Mutational Analysis of a Nanobody Against a CSD Domain-Containing Protein

The target is a CSD domain-containing protein from Actinomycetes.

Target sequence: MSERCEGIVQYFDRGKGYGFVVPIGQHDAIYVRREDIEGETRTLSEGQQVSFVIELGRGRFEARAVRP

Starting nanobody, numbered sequentially rather than by an antibody scheme: QVQLVESGGALVQPGGSLRLSCAASGFTFRKNDMRWYRQAPGKEREWVAAITSGLGVTTYEDSVKGRFTISRDDARNTVYLQMNSLKPEDTAVYYCAAHRFRLDLETKEPVEEDHWGQGTQVTVSS

The two are predicted to dock like this:
Amino acid sequence: MSERCEGIVQYFDRGKGYGFVVPIGQHDAIYVRREDIEGETRTLSEGQQVSFVIELGRGRFEARAVRP
Amino acid sequence: QVQLVESGGALVQPGGSLRLSCAASGFTFRKNDMRWYRQAPGKEREWVAAITSGLGVTTYEDSVKGRFTISRDDARNTVYLQMNSLKPEDTAVYYCAAHRFRLDLETKEPVEEDHWGQGTQVTVSS
């Protein structure tokens, strides 16, 4: 299980319920699902700083326990 | 042309060790997550280990935790699987795979790209 890291939201689609976050100091984005975003709204905004853990999901690495 | 070429598979006694290598060419290795899968005779291919691009976050299937270690060398475009304390149930063809999941900035759609090696045989037997 990976340690919690910080990143920036690259994109989030409220209608489709997914997005991408880029870990600080990295170039490539990590997939995030709406259900893995903590908080009542479960939504993110482009440019928002978040923290998360990286886990292997259904065939891809995903950001989990995403905290705004 | 994309290539992933595994090597290092061999016959080994229980309790032994092997190091598998997978050399990559024809794509941007450092931007891809790298993975090892295995397929035993008569069974479906199963995931074994994975390592992210960039941060190098590793994760393992439960039955290999503590025995296997995945690592990568981006300068050599190579991913490794160090296998220790080998057991007969580790007998399989081991496949290297590269995976990239990204946002297409023009279409705003996720794009998933996969590349597979042809496999290397590991046999653990007395």
């Amino acid at each position: 299980m990976s340690e919690r890291c910080e990143g920036i939201v690259q994109y989030f689609d409220r209608g489709k319920g997914y997005g991408f976050v880029v870990p600080i100091g990295q170039h490539d984005a990590i997939y995030v699902r709406r259900e893995d975003i903590e908080g009542e709204t479960r939504t993110l905004s482009e440019g928002q700083q978040v923290s998360f853990v990286i886990e292997l999901g259904r065939g891809r690495f995903e950001a989990r326990a995403v905290r705004p | 042309q994309v290539q992933l070429v595994e090597s290092g598979g061999a016959l080994v006694q229980p309790g032994g060790s092997l190091r598998l290598s997978c050399a990559a060419s024809g794509f941007t290795f450092r931007k891809n997550d790298m993975r090892w899968y295995r397929q035993a005779p008569g069974k479906e291919r199963e995931w074994v280990a994975a390592i992210t691009s960039g941060l190098g976050v590793t994760t393992y299937e439960d039955s290999v935790k503590g025995r296997f270690t995945i690592s990568r060398d981006d300068a050599r475009n190579t991913v490794y699987l160090q296998m220790n304390s080998l057991k007969p149930e580790d007998t399989a063809v081991y496949y290297c795979a590269a995976h990239r999941f990204r946002l297409d900035l023009e279409t705003k759609e996720p794009v998933e790209e996969d590349h597979w090696g042809q496999g290397t045989q590991v046999t653990v037997s007395s």

All structures here are computed, and every effect on binding should be read as a prediction drawn from them, not as a measurement.

Round 1. Glu109His replaces a CDR3 glutamate of the binder that forms a salt bridge with target Lys16. Computed binding is essentially unchanged, and the starting design remains the incumbent. The histidine only grazes target Lys16 and Tyr18, which suggests that the salt bridge contributes little.

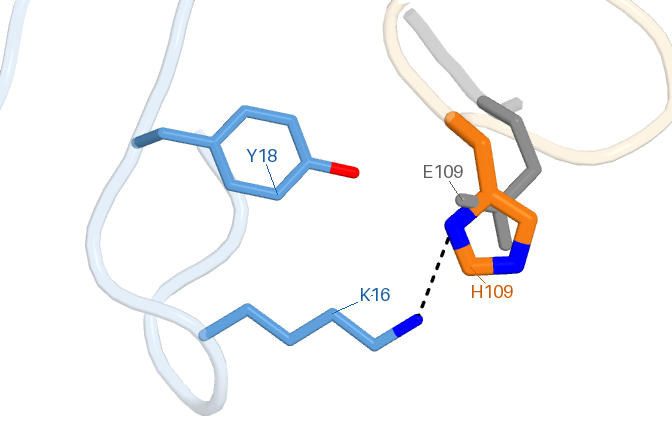
Glu109His is shown with the old side chain in gray, the new one in orange, and target Lys16 and Tyr18 in blue. The close-ups each come from a single predicted structure, whose polar contacts are dashed; the text counts only contacts that most of the models share.

Round 2. Arg35Ser+Leu55His alters a CDR1 arginine that hydrogen-bonds to the backbone of target Gly59 and a CDR2 leucine lying against target Cys5, Pro23 and Gln26. The pair is predicted to diminish binding and is dropped. The model cannot place this variant reliably, so its contacts are unknown. Losing the hydrogen bond, the nonpolar packing or both could be responsible.

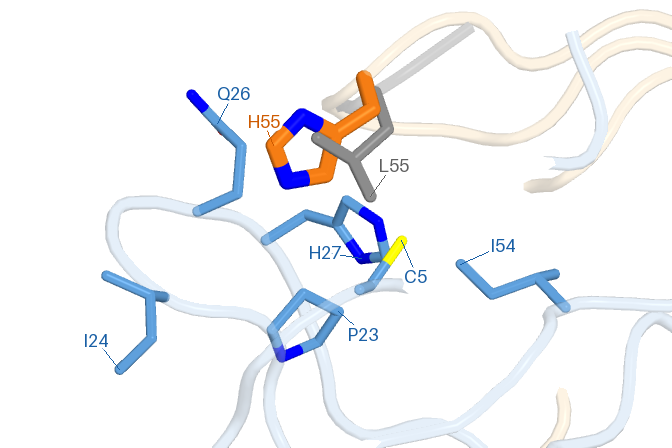
Leu55His is shown among target residues including Cys5, Pro23 and Gln26.

Round 3. Phe101Asn exchanges a CDR3 ring that rests on target Phe20, Tyr31 and Arg60 for a small amide. The variant is expected to be a stronger binder and becomes the incumbent. Asn101 still meets Phe20 and Arg60, while binder Pro110 now reaches target Tyr31 and binder Arg100 loses its salt bridge to target Asp28. The smaller residue may let the loop settle differently against the aromatic surface.

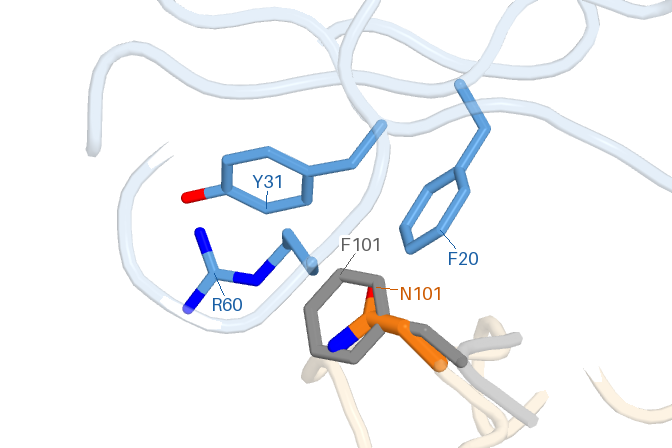
Phe101Asn appears beside target Phe20, Tyr31 and Arg60.

Round 4. Thr52Met lengthens a CDR2 side chain that contacts target Phe61. Computed binding goes up, and the mutation is kept. Met52 retains that contact and extends to target Ile30 and Ile54. Its flexible, nonpolar chain probably fills a hydrophobic patch on the target's strands that the short threonine cannot span.

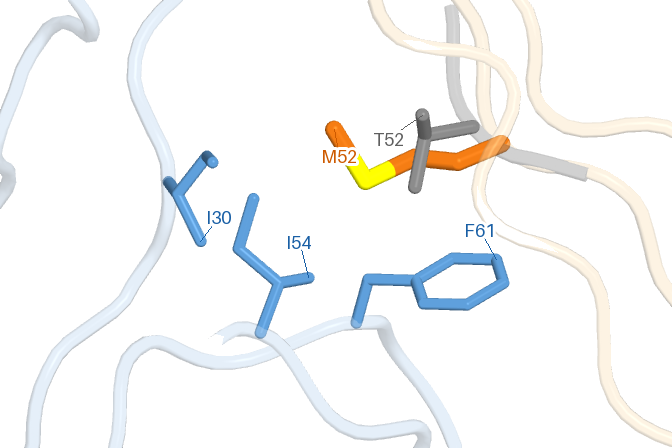
Thr52Met is drawn with target Ile30, Ile54 and Phe61.

Round 5. Leu55Trp+Arg100Asn changes the leucine that sits against target Pro23 and Gln26, along with a CDR3 arginine that now has no stable partner on the target. By the model, this variant is far less likely to bind, and the incumbent stands. No dependable bound structure emerges. Tryptophan may be too bulky for the leucine's site, but the two mutations cannot be judged separately.

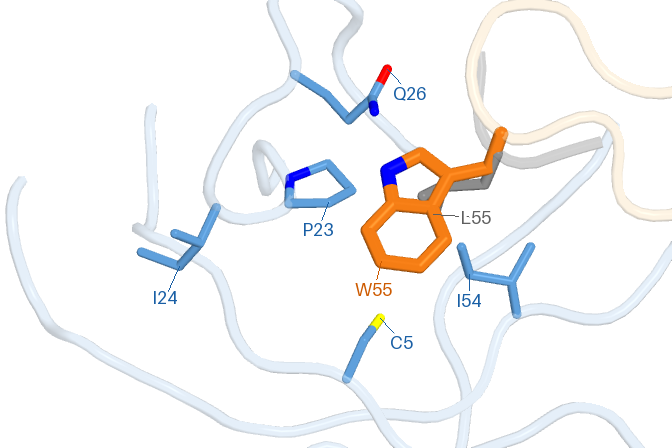
Leu55Trp is shown with target Cys5, Pro23, Ile24, Gln26 and Ile54.

Round 6. Asn101Tyr puts a ring back where the asparagine touches target Phe20 and Arg60. The variant is about level with the incumbent by the score, so Asn101 stays. Tyrosine adds contact with target Tyr31, and the backbone of binder Leu55 gains a hydrogen bond to target Gln26. However, binder Pro110 leaves Tyr31 and binder Glu112 loses its salt bridge to Arg60, so gains and losses plausibly cancel.

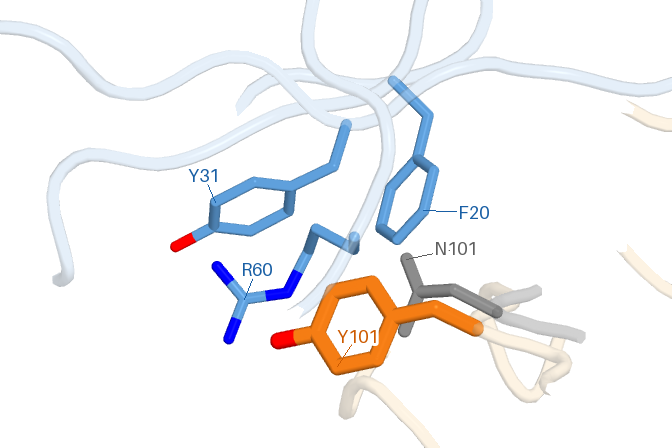
Asn101Tyr appears with target Phe20, Tyr31 and Arg60.

Round 7. Arg102Gly removes a CDR3 side chain that only brushes target Phe20. Computed binding hardly moves, and the mutation is not retained. Glycine makes marginal contact with target Phe20 and Ala29, and binder Asn101 slips away from target Arg60. The arginine appears to add little to the interface.

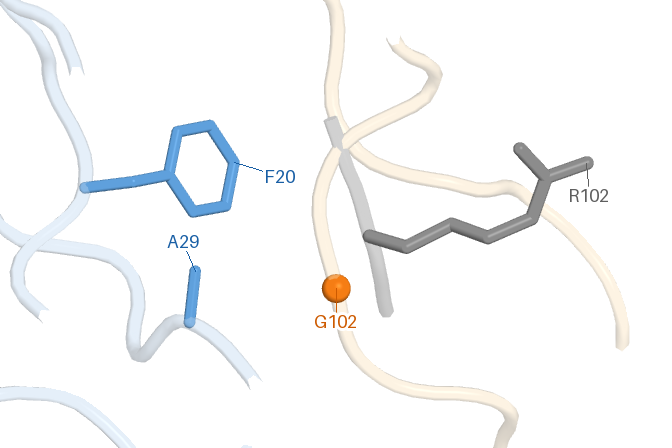
Arg102Gly is drawn near target Phe20 and Ala29.

Round 8. Leu103Phe enlarges a CDR3 residue nestled against target Tyr11 and Phe20. The result is expected to be a weaker binder, so the leucine is kept. Phenylalanine touches the same residues, and the contacts alone do not explain the decline. A rigid, flat ring may fit these aromatic side chains less well than a branched aliphatic group does.

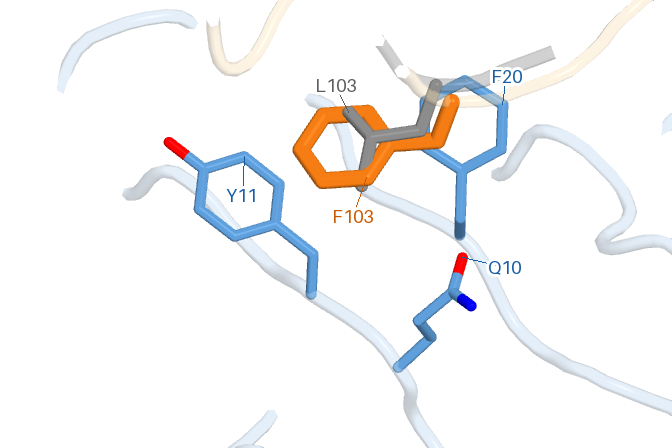
Leu103Phe is shown with target Gln10, Tyr11 and Phe20.

Round 9. Met52Trp+Lys108Ile replaces the methionine that covers target Ile30, Ile54 and Phe61, and a CDR3 lysine that lies along target Tyr11 while its backbone hydrogen-bonds to target Tyr18. Computed binding goes down sharply, and neither mutation is adopted. The modelled complex is too uncertain to yield contacts. An indole might overfill the patch that accommodates methionine, although the change at position 108 could also contribute.

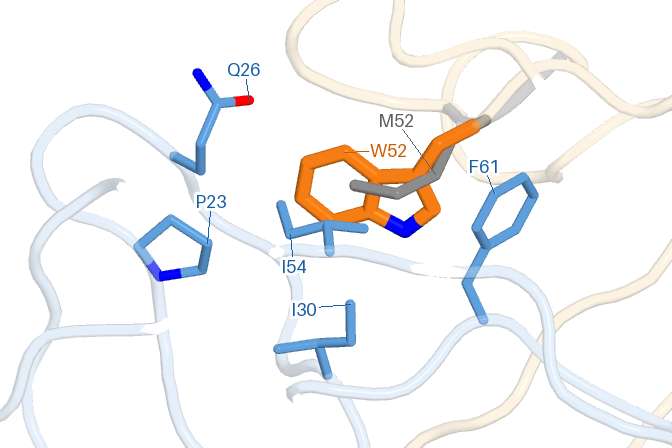
Met52Trp appears among target residues including Ile30, Ile54 and Phe61.

Round 10. Val57Ala+Leu103Phe shortens a CDR2 valine that touches target Ser2, Ile54 and Phe61, and again alters the leucine on target Tyr11 and Phe20. The combination is far inferior by the score and is discarded. It has no trustworthy binding geometry. Since Leu103Phe alone costs less in round 8, Val57Ala seems to add a penalty, perhaps by withdrawing nonpolar surface from the hydrophobic patch.

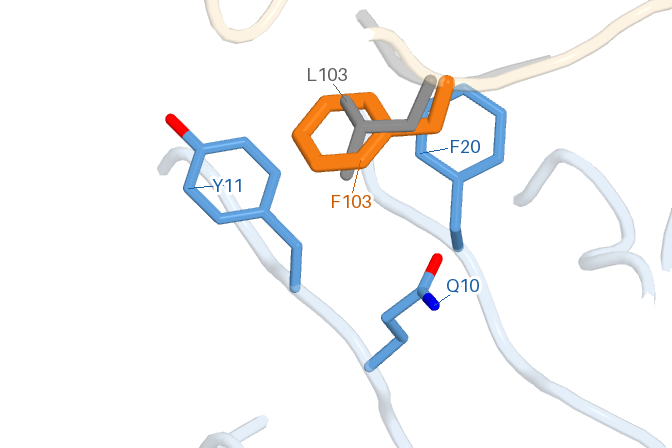
Leu103Phe is drawn beside target Gln10, Tyr11 and Phe20.

Round 11. Gly54Glu+Arg100Gly adds a side chain to a CDR2 glycine that skims target Gln26 and removes that of an arginine with no persistent target contact. The variant is less likely to bind, by the model, and the incumbent holds. Glu54 contacts target Gln26, His27 and Asp28, hydrogen-bonding to the His27 side chain and the backbones of His27 and Asp28. Meanwhile, binder His99 loses its hydrogen bond to the backbone of target Gly59 and its contact with target Arg60. Either those losses or repulsion between Glu54 and the nearby Asp28 could outweigh the new bonds.

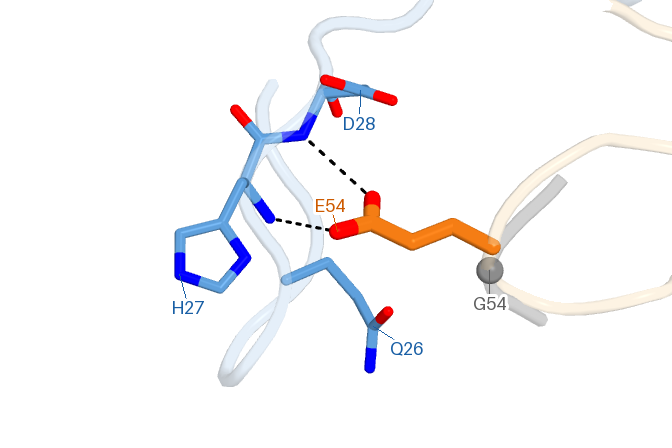
Gly54Glu is shown with target Gln26, His27 and Asp28.

Round 12. Gly54Glu is now made alone, at the same glycine near target Gln26. It is predicted to leave binding about the same and is not carried forward. The glutamate forms the same hydrogen bonds, and the backbone of binder Leu55 gains one to Gln26, but the negative charge of target Asp28 may offset them. Binder His99 keeps its contacts this time. The comparison implicates Arg100Gly in the previous decline, possibly because glycine loosens CDR3.

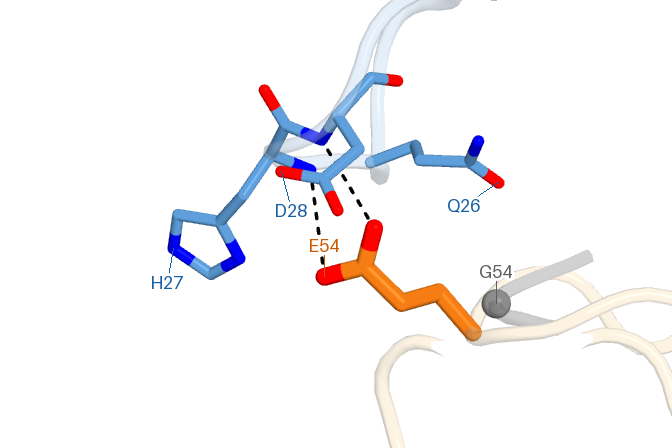
Gly54Glu appears next to target Gln26, His27 and Asp28.

Round 13. Val57Ile+Asn101Ile changes the valine on target Ser2, Ile54 and Phe61 and the asparagine on target Phe20 and Arg60. Together they are predicted to boost binding, and both enter the incumbent. Ile57 bears on target Ile54 alone, while Ile101 spans target Phe20, Tyr31 and Arg60 without displacing binder Pro110. A compact nonpolar residue may suit that aromatic surface, but the gain cannot be assigned to either mutation.

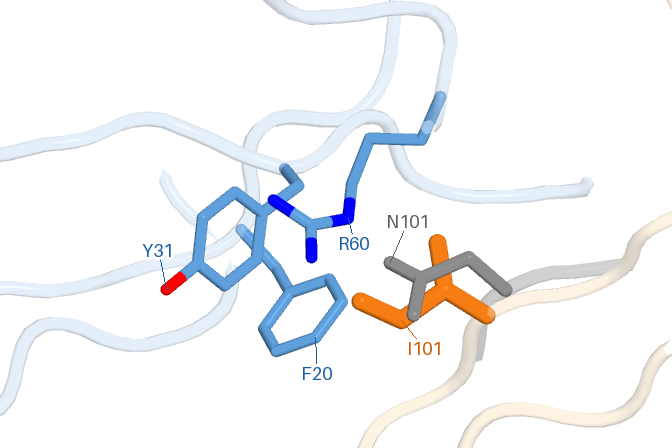
Asn101Ile is drawn with target Phe20, Tyr31 and Arg60.

Round 14. Lys108Val+Glu109Lys replaces the lysine that engages target Tyr11 and Tyr18 and reverses the charge paired with target Lys16. Computed binding goes down, and the pair is set aside. Val108 preserves the Tyr11 contact and the backbone hydrogen bond to Tyr18, while Lys109 brings a positive charge close to Lys16. Repulsion is one possible cause, and a poorer fit of the short valine against Tyr11 is another.

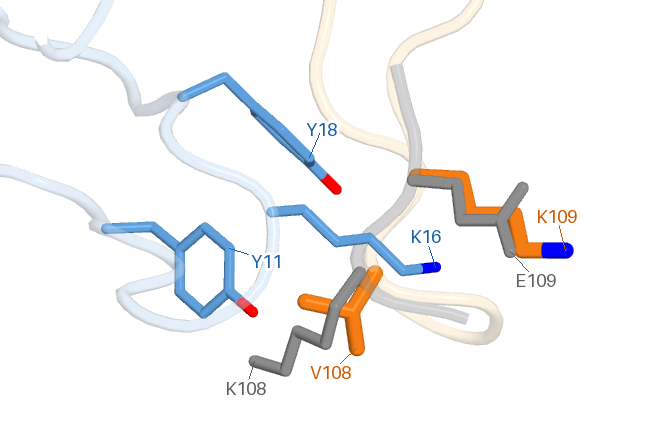
Lys108Val+Glu109Lys is shown with target Tyr11, Lys16 and Tyr18.

Round 15. Ile101Tyr substitutes an aromatic ring for the isoleucine on target Phe20, Tyr31 and Arg60. This variant is inferior by the score, so Ile101 remains. Tyrosine reaches the same residues but, as in round 6, binder Pro110 parts from Tyr31 and binder Glu112 loses its salt bridge to Arg60. The ring seems to cost its neighbors their contacts, an even trade against asparagine but a loss against isoleucine, which already reaches Tyr31.

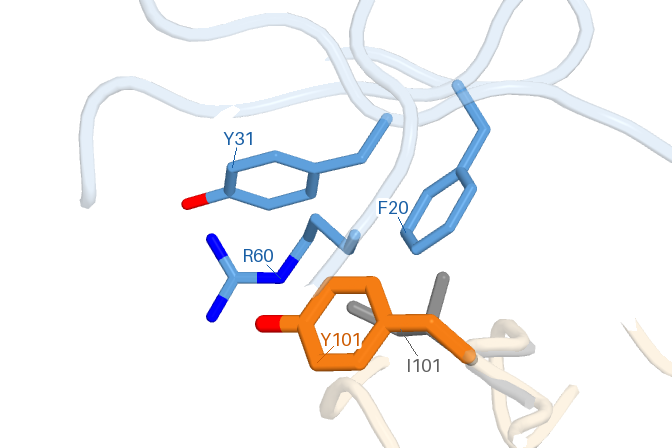
Ile101Tyr appears beside target Phe20, Tyr31 and Arg60.

Round 16. Leu55Asp introduces an acid where the leucine leans on target Pro23 and Gln26 and hydrogen-bonds to the latter through its backbone. A weaker binder is expected, and the leucine is retained. Asp55 touches and hydrogen-bonds to Gln26 but no longer meets Pro23. A polar contact probably cannot repay the lost nonpolar packing and the cost of partly desolvating a charge.

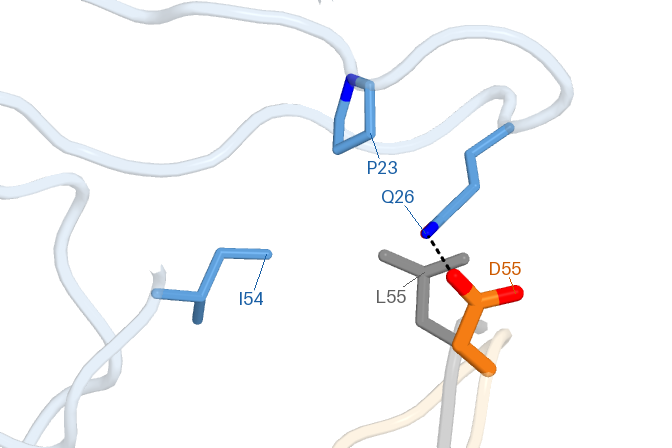
Leu55Asp is drawn with target Pro23, Gln26 and Ile54.

Round 17. Glu109Arg reverses the charge of the glutamate paired with target Lys16. By the model, the variant is about as likely to bind as the incumbent, which keeps Glu109. Arginine lies against Lys16 despite their like charges. With histidine also tolerated, charge here appears to matter little, which hints that the decline in round 14 owes more to Lys108Val, although that mutation is not tested alone.

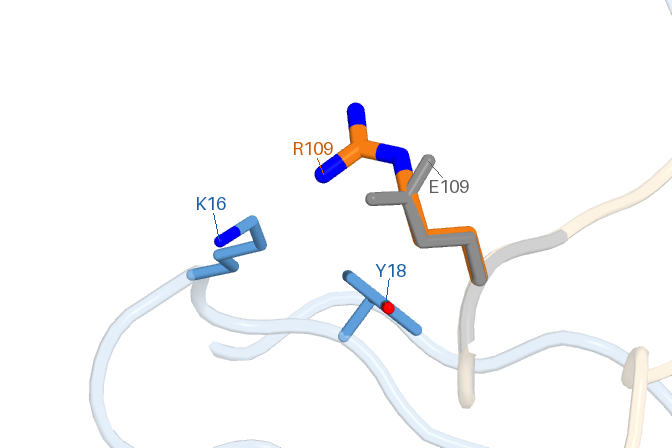
Glu109Arg is shown near target Lys16 and Tyr18.

Round 18. Gly54Gln+Arg102Phe alters two binder residues that make only glancing contact, with target Gln26 and Phe20 respectively. The variant is superior by the score and becomes the incumbent. Gln54 settles against target Pro23 and Gln26 and hydrogen-bonds to the backbone of target Asp28, which also gains a salt bridge with binder Lys31. Phe102 remains peripheral. Glutamine plausibly offers hydrogen bonding without the repulsion that glutamate brings, though a contribution from Phe102 cannot be excluded.

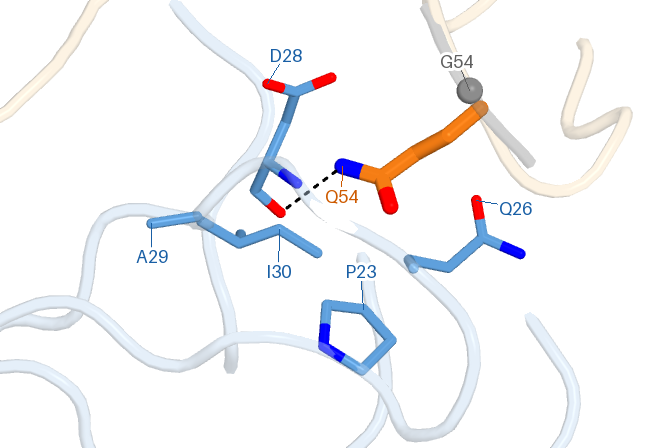
Gly54Gln appears among target residues including Pro23, Gln26 and Asp28.

The best design overall is Thr52Met+Gly54Gln+Val57Ile+Phe101Ile+Arg102Phe. It is expected to be a far stronger binder than the starting nanobody, and its interface is modelled with confidence.

Final sequence: QVQLVESGGALVQPGGSLRLSCAASGFTFRKNDMRWYRQAPGKEREWVAAIMSQLGITTYEDSVKGRFTISRDDARNTVYLQMNSLKPEDTAVYYCAAHRIFLDLETKEPVEEDHWGQGTQVTVSS

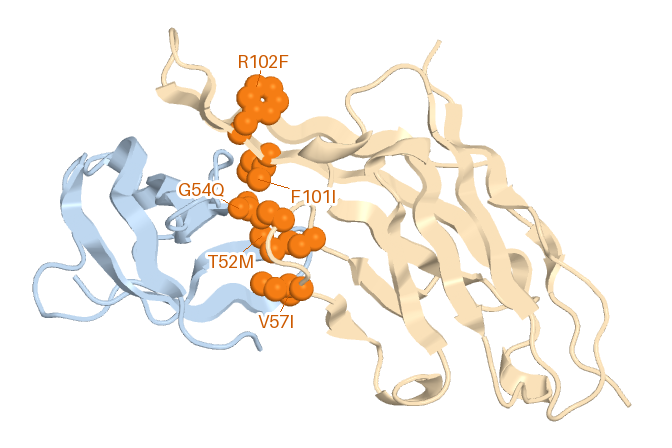
The whole final complex is shown with the target in pale blue, the binder in pale orange, and side chains that differ from the start as orange spheres.

The predictions favor a binder that covers two largely nonpolar regions of this target with aliphatic side chains of moderate size. The first comprises target Ile30, Ile54, Leu56 and Phe61. It is best served by a flexible methionine at binder position 52 and isoleucine or valine at 57, supported by the unvaried Asp33, Trp47, Ala50 and Thr59. At its rim, the model prefers leucine at 55 against target Pro23, and the best design places a neutral hydrogen-bonding residue at 54, near target Asp28.

The second region is the aromatic surface of target Tyr11, Tyr18, Phe20 and Tyr31. Here the predictions favor isoleucine at binder position 101, leucine at 103 and probably lysine at 108, with room left for Pro110. Polar contacts surround both regions: binder Arg35 and His99 bond to the backbone of target Gly59, binder Glu112 pairs with target Arg60, and binder Lys31 with target Asp28. Binder positions 102 and 109 appear permissive.

The predictions argue against aromatic rings at binder positions 101 and 103, aspartate at 55 and, less directly, alanine at 57 and glycine at 100. Tryptophan at 52 or 55, histidine at 55 and serine at 35 are also suspect, though each appears only in a double mutant. Added contacts seem to help predicted binding most when they bring no like charge and leave neighboring contacts in place.